# Mutating a minibinder against the lcl3 TNase-like domain

The target was the TNase-like domain of probable endonuclease lcl3 from *Neosartorya fischeri*.

Target sequence: RSLLGQVTSVGDGDNFRIYHTPGGRLAGWGWLPWKKIPTSKKELRDKTVHIRLAGIDAPELAHFGRPEQPFAREAHQWLTSYLLGRRVRAYIHRPDQYQRAVASVYVRRLLDFPPLRRRDVSYEMLKRGLATVYEAKIGAEFGGEAMERKYKKAEWWAKLRGVGLWKD

Starting binder sequence: DDLDPDDFTVEELFAIFKYRADMLFAIFNSEDRDMDDMEDLFSSLLELNAIFRARAKKDGSALPYYRDAQDIIADFLKRLRASQ

Computed backbone of the complex, before any changes:
Amino acid sequence: RSLLGQVTSVGDGDNFRIYHTPGGRLAGWGWLPWKKIPTSKKELRDKTVHIRLAGIDAPELAHFGRPEQPFAREAHQWLTSYLLGRRVRAYIHRPDQYQRAVASVYVRRLLDFPPLRRRDVSYEMLKRGLATVYEAKIGAEFGGEAMERKYKKAEWWAKLRGVGLWKD
Amino acid sequence: DDLDPDDFTVEELFAIFKYRADMLFAIFNSEDRDMDDMEDLFSSLLELNAIFRARAKKDGSALPYYRDAQDIIADFLKRLRASQ
């Protein structure tokens, strides 16, 4: 099961909200007058799906008694610049304990080659050292064992290259 | 590694637009229509057309590319409606 939607807000480096746009641009979303995608908090209230990126854990911003983790702002800023306002497809695996949809999320970049290339957002964060593979059994979903191996390999390469979280 | 449209001329962006439009028409005319692929290509055409519009407001030499892109998009939508 999947949802096609536009990202309307980014929470932190591993969660965001989408406005569901069934049928996408071909069905008129974003350009027909009666299918505008809301932009204000008021219009979006209770009309978005809260997505949790499958298979990864992003560095946390500061909270009570703890400083923010290294690269927490960078991960949030990167994800915001990468997704905010973009169309994504979310393959939902299950809800989590916070009523978020744990999903594998794919996005197309405007000038990518080949033109139908779709980028796995969790994978892209791992490659850049902006997230770690989520190892906990509760609350994690990879979408399958092949995806788990792919994510672990991406993290391993980020560690080897010393990028992001893995800088000396 | 996102390519920035500002690093491309309107001619280069229109070449990309045309290539993607040709792909969209080819998929539309095939027996193996993939609606997700059509959605992605159509969305790409709309995004590129918005860039052409913005450039035409600043530089009149871009106006023919904007008009051509609009015509191509309108033609696709006409064919899509006729097929339903």
């Amino acid at each position: 099961r999947s949802l096609l939607g536009q990202v309307t807000s980014v929470g932190d480096g591993d969660n965001f909200r989408i406005y569901h746009t069934p049928g996408g641009r071909l069905a008129g979303w974003g350009w027909l007058p009666w299918k505008k995608i809301p932009t204000s908090k008021k219009e979006l209230r209770d009309k978005t799906v809260h997505i949790r990126l499958a298979g990864i854990d992003a560095p946390e911003l500061a909270h009570f008694g703890r400083p923010e983790q290294p690269f927490a702002r960078e991960a949030h800023q990167w994800l915001t610049s990468y997704l905010l306002g973009r169309r994504v497809r979310a393959y939902i695996h299950r809800p989590d304990q916070y009523q978020r949809a744990v999903a594998s999320v794919y996005v197309r970049r405007l000038l990518d080659f080949p033109p139908l290339r779709r980028r796995d957002v969790s994978y892209e964060m791992l490659k850049r050292g902006l997230a770690t593979v989520y190892e906990a059994k509760i609350g994690a979903e990879f979408g399958g064992e092949a995806m788990e191996r792919k994510y672990k390999k991406a993290e391993w390469w980020a560690k080897l290259r010393g990028v992001g979280l893995w800088k000396d | 590694d996102d390519l920035d449209p500002d690093d491309f001329t309107v001619e280069e962006l229109f070449a990309i637009f045309k290539y993607r439009a040709d792909m969209l028409f080819a998929i539309f005319n095939s027996e193996d229509r993939d609606m997700d692929d059509m959605e992605d290509l159509f969305s790409s055409l709309l995004e590129l057309n918005a860039i052409f519009r913005a450039r035409a407001k600043k530089d009149g030499s871009a106006l023919p590319y904007y008009r051509d892109a609009q015509d191509i998009i309108a033609d696709f939508l006409k064919r899509l409606r006729a097929s339903q």

All structures here were predicted, and every binding outcome was computed from them rather than measured.

## Round 1

The variant with P to V at position 5 and E to L at position 39 was predicted to lose much of its affinity. In the parent, loop residue P5 rested against target L111. E39, in helix 2, formed a salt bridge with target R87 and hydrogen bonds to the backbone of target R25 and L26.

Leucine can make neither interaction, a plausible cause of the loss. However, the variant could not be placed reliably on the target, and neither mutation was tested alone. Both were discarded.

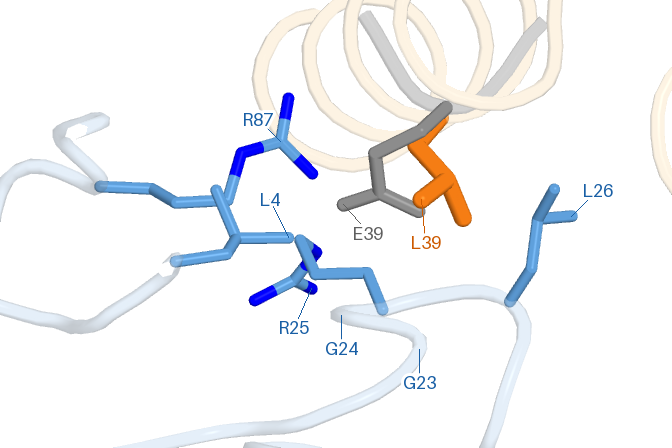
E to L at binder position 39, with the old side chain gray, the new one orange and target residues, including R25, L26 and R87, blue. Each close-up shows one of several predicted models, with close polar atoms joined by dashes; the text follows the consensus of the predictions, so the two can differ.

## Round 2

Changing D to Q at position 36 and D to V at position 37 had little effect on predicted binding. These helix 2 aspartates had paired with target R89 and R118, respectively. Q36 only grazed the target, while V37 kept the contact with target L116. Both salt bridges therefore seemed dispensable. The parent stayed.

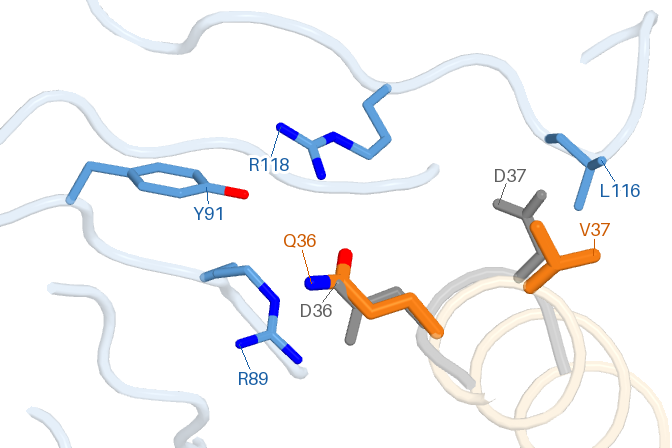
D to Q at position 36 and D to V at position 37, beside target R89, L116 and R118.

## Round 3

For M to V at position 38 with F to R at position 42, the prediction was a large loss in affinity. In helix 2, V38 made firmer contact with target L26 than methionine had. But where F42 had nestled against target R25, L26 and W31, R42 merely brushed R25. Losing aromatic packing while bringing a positive charge near an arginine probably hurt, although V38 may have contributed. Neither was kept.

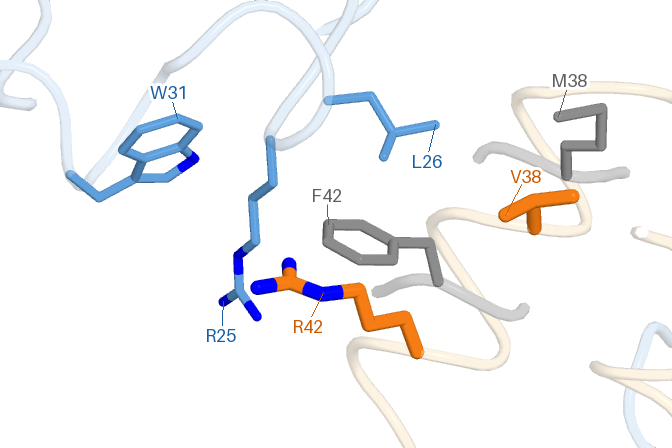
F to R at position 42 and M to V at position 38, with target R25, L26 and W31.

## Round 4

The binder with D to E at position 36 and E to D at position 39 was predicted to outbind its parent. The longer E36 kept the salt bridge to target R89 and added packing against it. The shorter D39 stopped packing against target L4 and R87, yet preserved the R87 salt bridge and the backbone hydrogen bonds. With charge unchanged, a better fit at either site could explain the gain. Both mutations were carried forward.

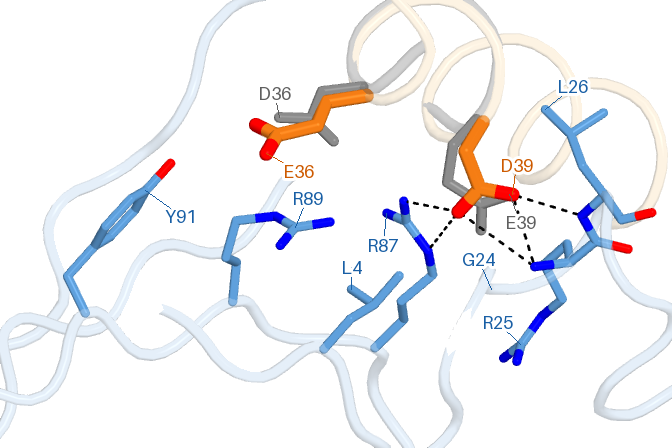
E to D at position 39 and D to E at position 36, near target R25, L26, R87 and R89.

## Round 5

Against the parent, L to Y at position 77 was predicted to make a better binder. Both side chains reached from helix 3 to target W31, and binder L80 gained a contact with target L26. The larger aromatic ring may have suited this hydrophobic patch better. Y77 joined the parent.

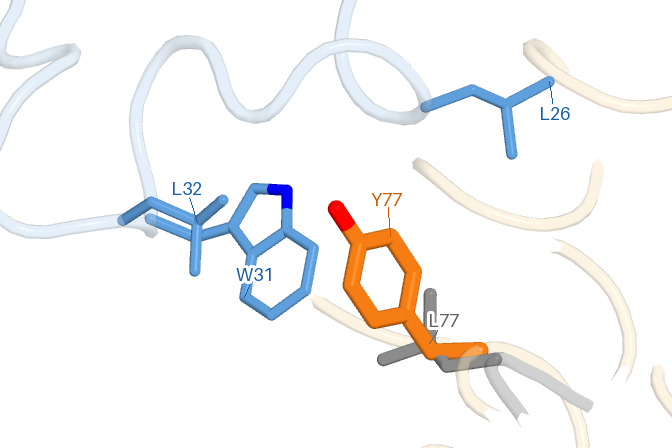
L to Y at position 77, with target L26, W31 and L32.

## Round 6

The variant with D to Q at position 2 and F to V at position 42 was expected to lose affinity. Loop residue D2 had formed salt bridges with target R109 and R119, whereas Q2 offered only a hydrogen bond to R109. V42 still touched target R25 but no longer reached L26 or W31. Either change could have mattered, though the lost hydrophobic contacts echoed round 3. Both were dropped.

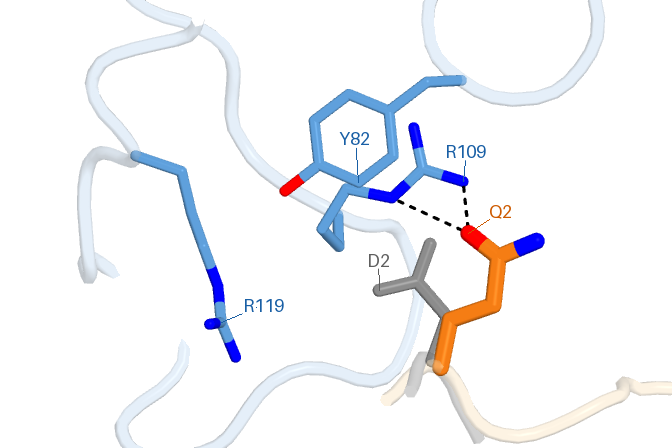
D to Q at position 2, near target Y82, R109 and R119.

## Round 7

Mutating M to E at position 35 left modelled binding about the same. Both residues only skimmed target L26 from helix 2, so the new charge apparently had little to engage. The parent was retained.

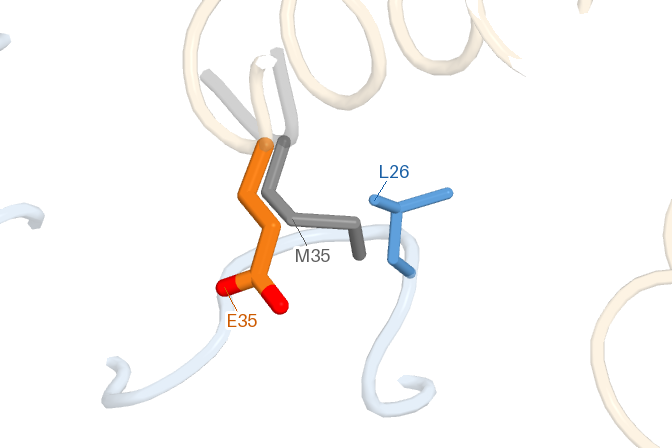
M to E at position 35, beside target L26.

## Round 8

For S to D at position 43 with A to S at position 69, the prediction was a slight gain in affinity. D43, in helix 2, kept serine's packing against target R25 and R87 and added salt bridges to target R25 and R108. Position 69, in helix 3, had no consistent target contact before or after. The added charge was the likelier contributor, though it was not isolated. Both mutations were kept.

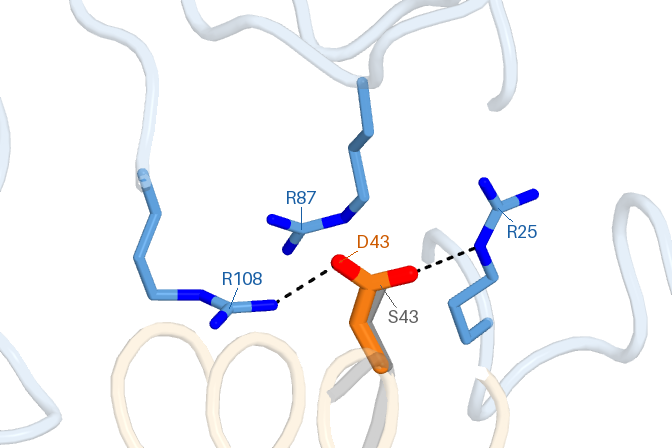
S to D at position 43, among target R25, R87 and R108.

## Round 9

The binder with E to D at position 36 matched its parent in predicted affinity. Aspartate gave up the packing against target R89 but held the salt bridge. This reversal suggested that the gain in round 4 had come mainly from D39. The parent kept E36.

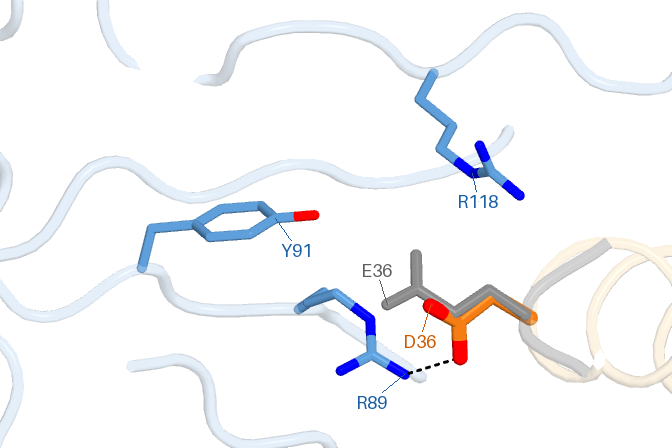
E to D at position 36, with target R89, Y91 and R118.

## Round 10

Together, L to V at position 3, E to Q at position 36 and I to F at position 51 were predicted to leave binding essentially unchanged. V3 preserved the loop's contact with target L111. Q36 lost the salt bridge but lay against target R89 and R118. In helix 2, I51 had scarcely reached target L110, and F51 found no lasting partner. None was adopted.

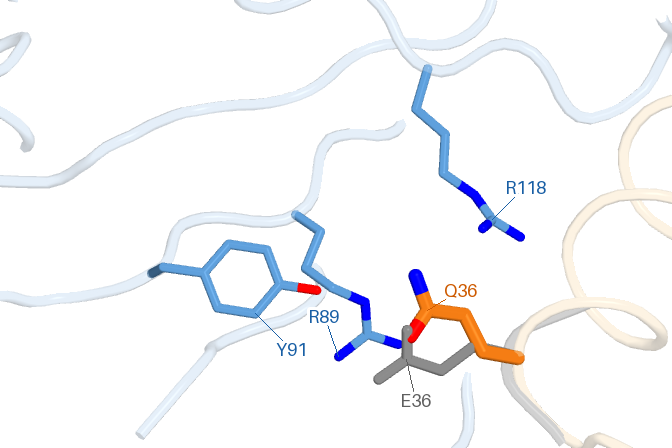
E to Q at position 36, near target R89, Y91 and R118.

## Round 11

The variant with E to W at both positions 36 and 47 suffered a large drop in computed affinity. W36 lay against target L4 and R89, and W47, also in helix 2, against target L110 and L111. Their respective salt bridges to target R89 and R86 were gone. Since position 36 had tolerated neutral glutamine, the lost E47 charge or the bulk of either tryptophan seemed likelier causes. The parent stood.

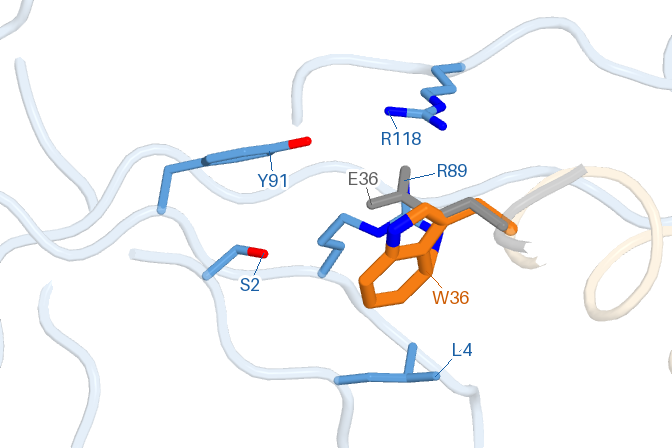
E to W at position 36, with target L4, R89, Y91 and R118.

## Round 12

Changing D to I at position 37 had no real effect on predicted binding. Isoleucine kept the contact with target L116 and lost the salt bridge to target R118. Binder E36 picked up that arginine, perhaps compensating. D37 remained in the parent.

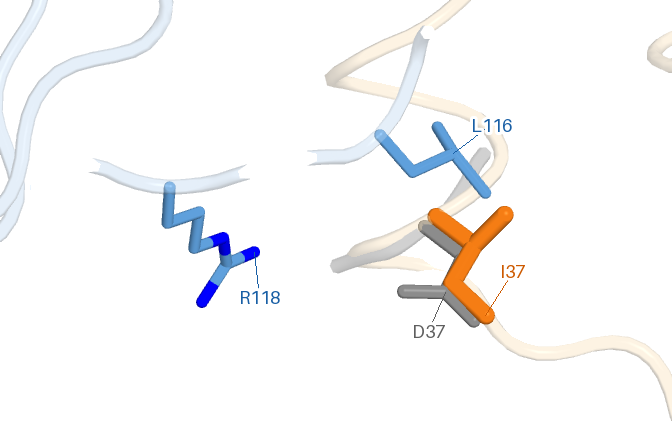
D to I at position 37, beside target L116 and R118.

## Round 13

For D to E at position 43 with Y to L at position 77, the prediction was no real difference. E43 kept aspartate's salt bridges and added one to target R87. L77 still met target W31, but binder L80 lost contact with target L26. Given round 5, a gain at position 43 may have offset a loss at 77, though E43 was never tested alone. Neither was kept.

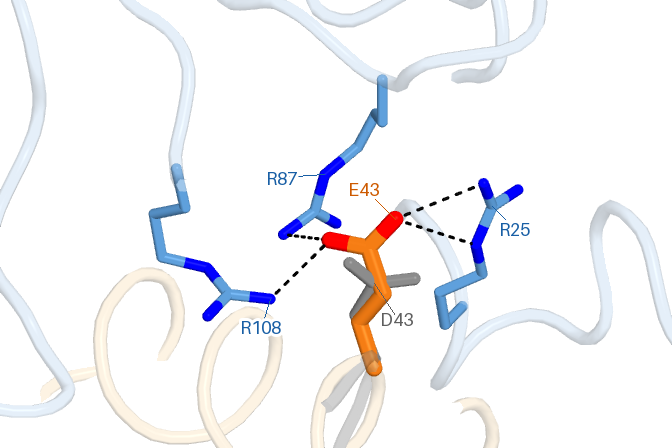
D to E at position 43, among target R25, R87 and R108.

## Round 14

The binder with R to Y at position 20, E to D at position 36 and L to Y at position 80 was predicted to outbind its parent. In helix 1, R20 had hydrogen-bonded to the backbone of target L110 and D112 but sat near the positive target R108. Y20 removed that likely repulsion, bonded to the backbone of target L111 and kept the packing against target P115.

D36 still paired with target R89, and Y80 covered target L26 as leucine had. Binder S44 gained a hydrogen bond to target R108, and binder Y77 one to the backbone of target L26, while binder D43 lost its R108 salt bridge. Because D36 alone had changed little, one or both new tyrosines probably helped. All three mutations were carried forward.

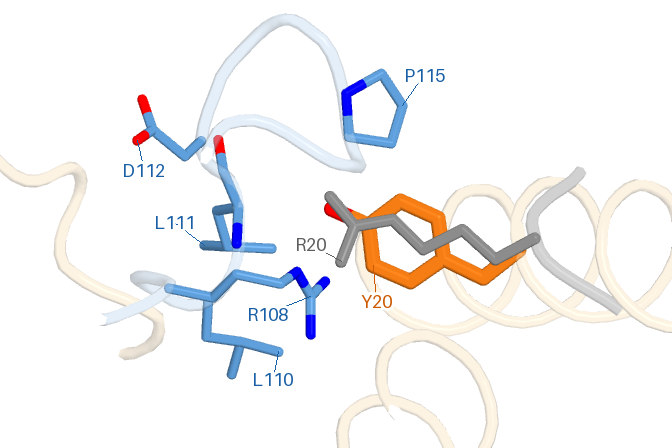
R to Y at position 20, with target R108, L110, L111, D112 and P115.

## Round 15

Against the parent, Y to L at position 77 was predicted to make a slightly poorer binder. Leucine still touched target W31 but lost tyrosine's packing and backbone hydrogen bond with target L26, which plausibly explained the small cost. Y77 stayed.

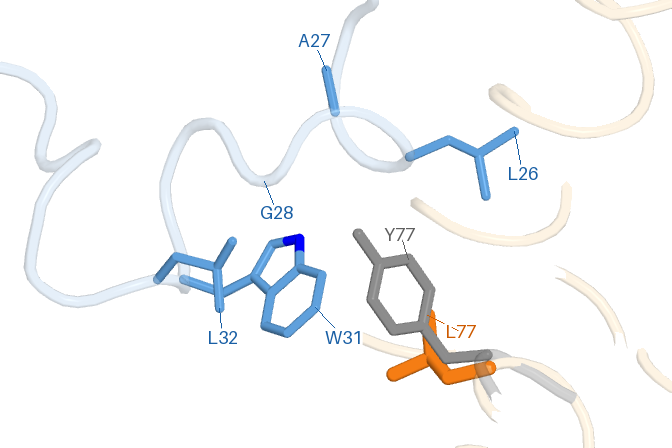
Y to L at position 77, near target L26, W31 and L32.

## What the target wants from a binder

The best design came from round 14 and was predicted to bind far better than the start. It differed by Y20, D39, D43, S69, Y77 and Y80, with position 36 back at aspartate.

Final binder sequence: DDLDPDDFTVEELFAIFKYYADMLFAIFNSEDRDMDDMDDLFDSLLELNAIFRARAKKDGSALPYYRDSQDIIADFYKRYRASQ

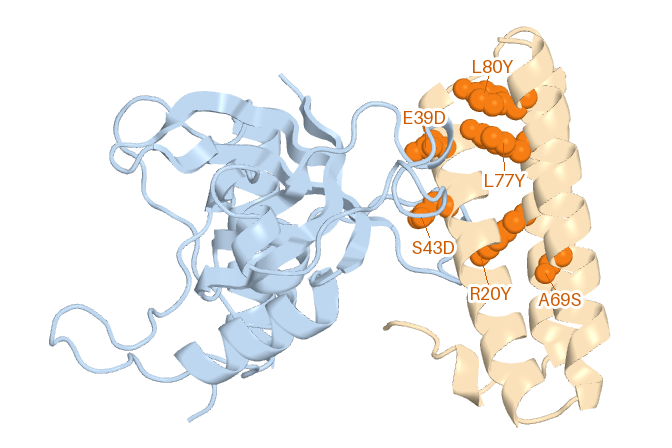
The final complex, with the target pale blue, the binder pale orange and side chains that differ from the start as orange spheres.

The predictions favored acidic binder residues facing the target's arginines, particularly aspartate at 39 and either acid at 43, alongside the retained D2, D40 and E47. They also favored aromatics over target L26 and W31: phenylalanine at 42, tyrosine at 77 and possibly tyrosine at 80. Along the target loop from L110 to L116, the best design used nonpolar residues such as binder L3, F8, M23, L41 and L48, with tyrosine replacing arginine at 20.

Binder positions 35 to 37 tolerated moderate changes. The substitutions to avoid, each inferred from paired mutations, were nonpolar replacements for the acids at 39 and 47, a small or positive residue at 42, and possibly tryptophan at 36 or loss of the charge at 2.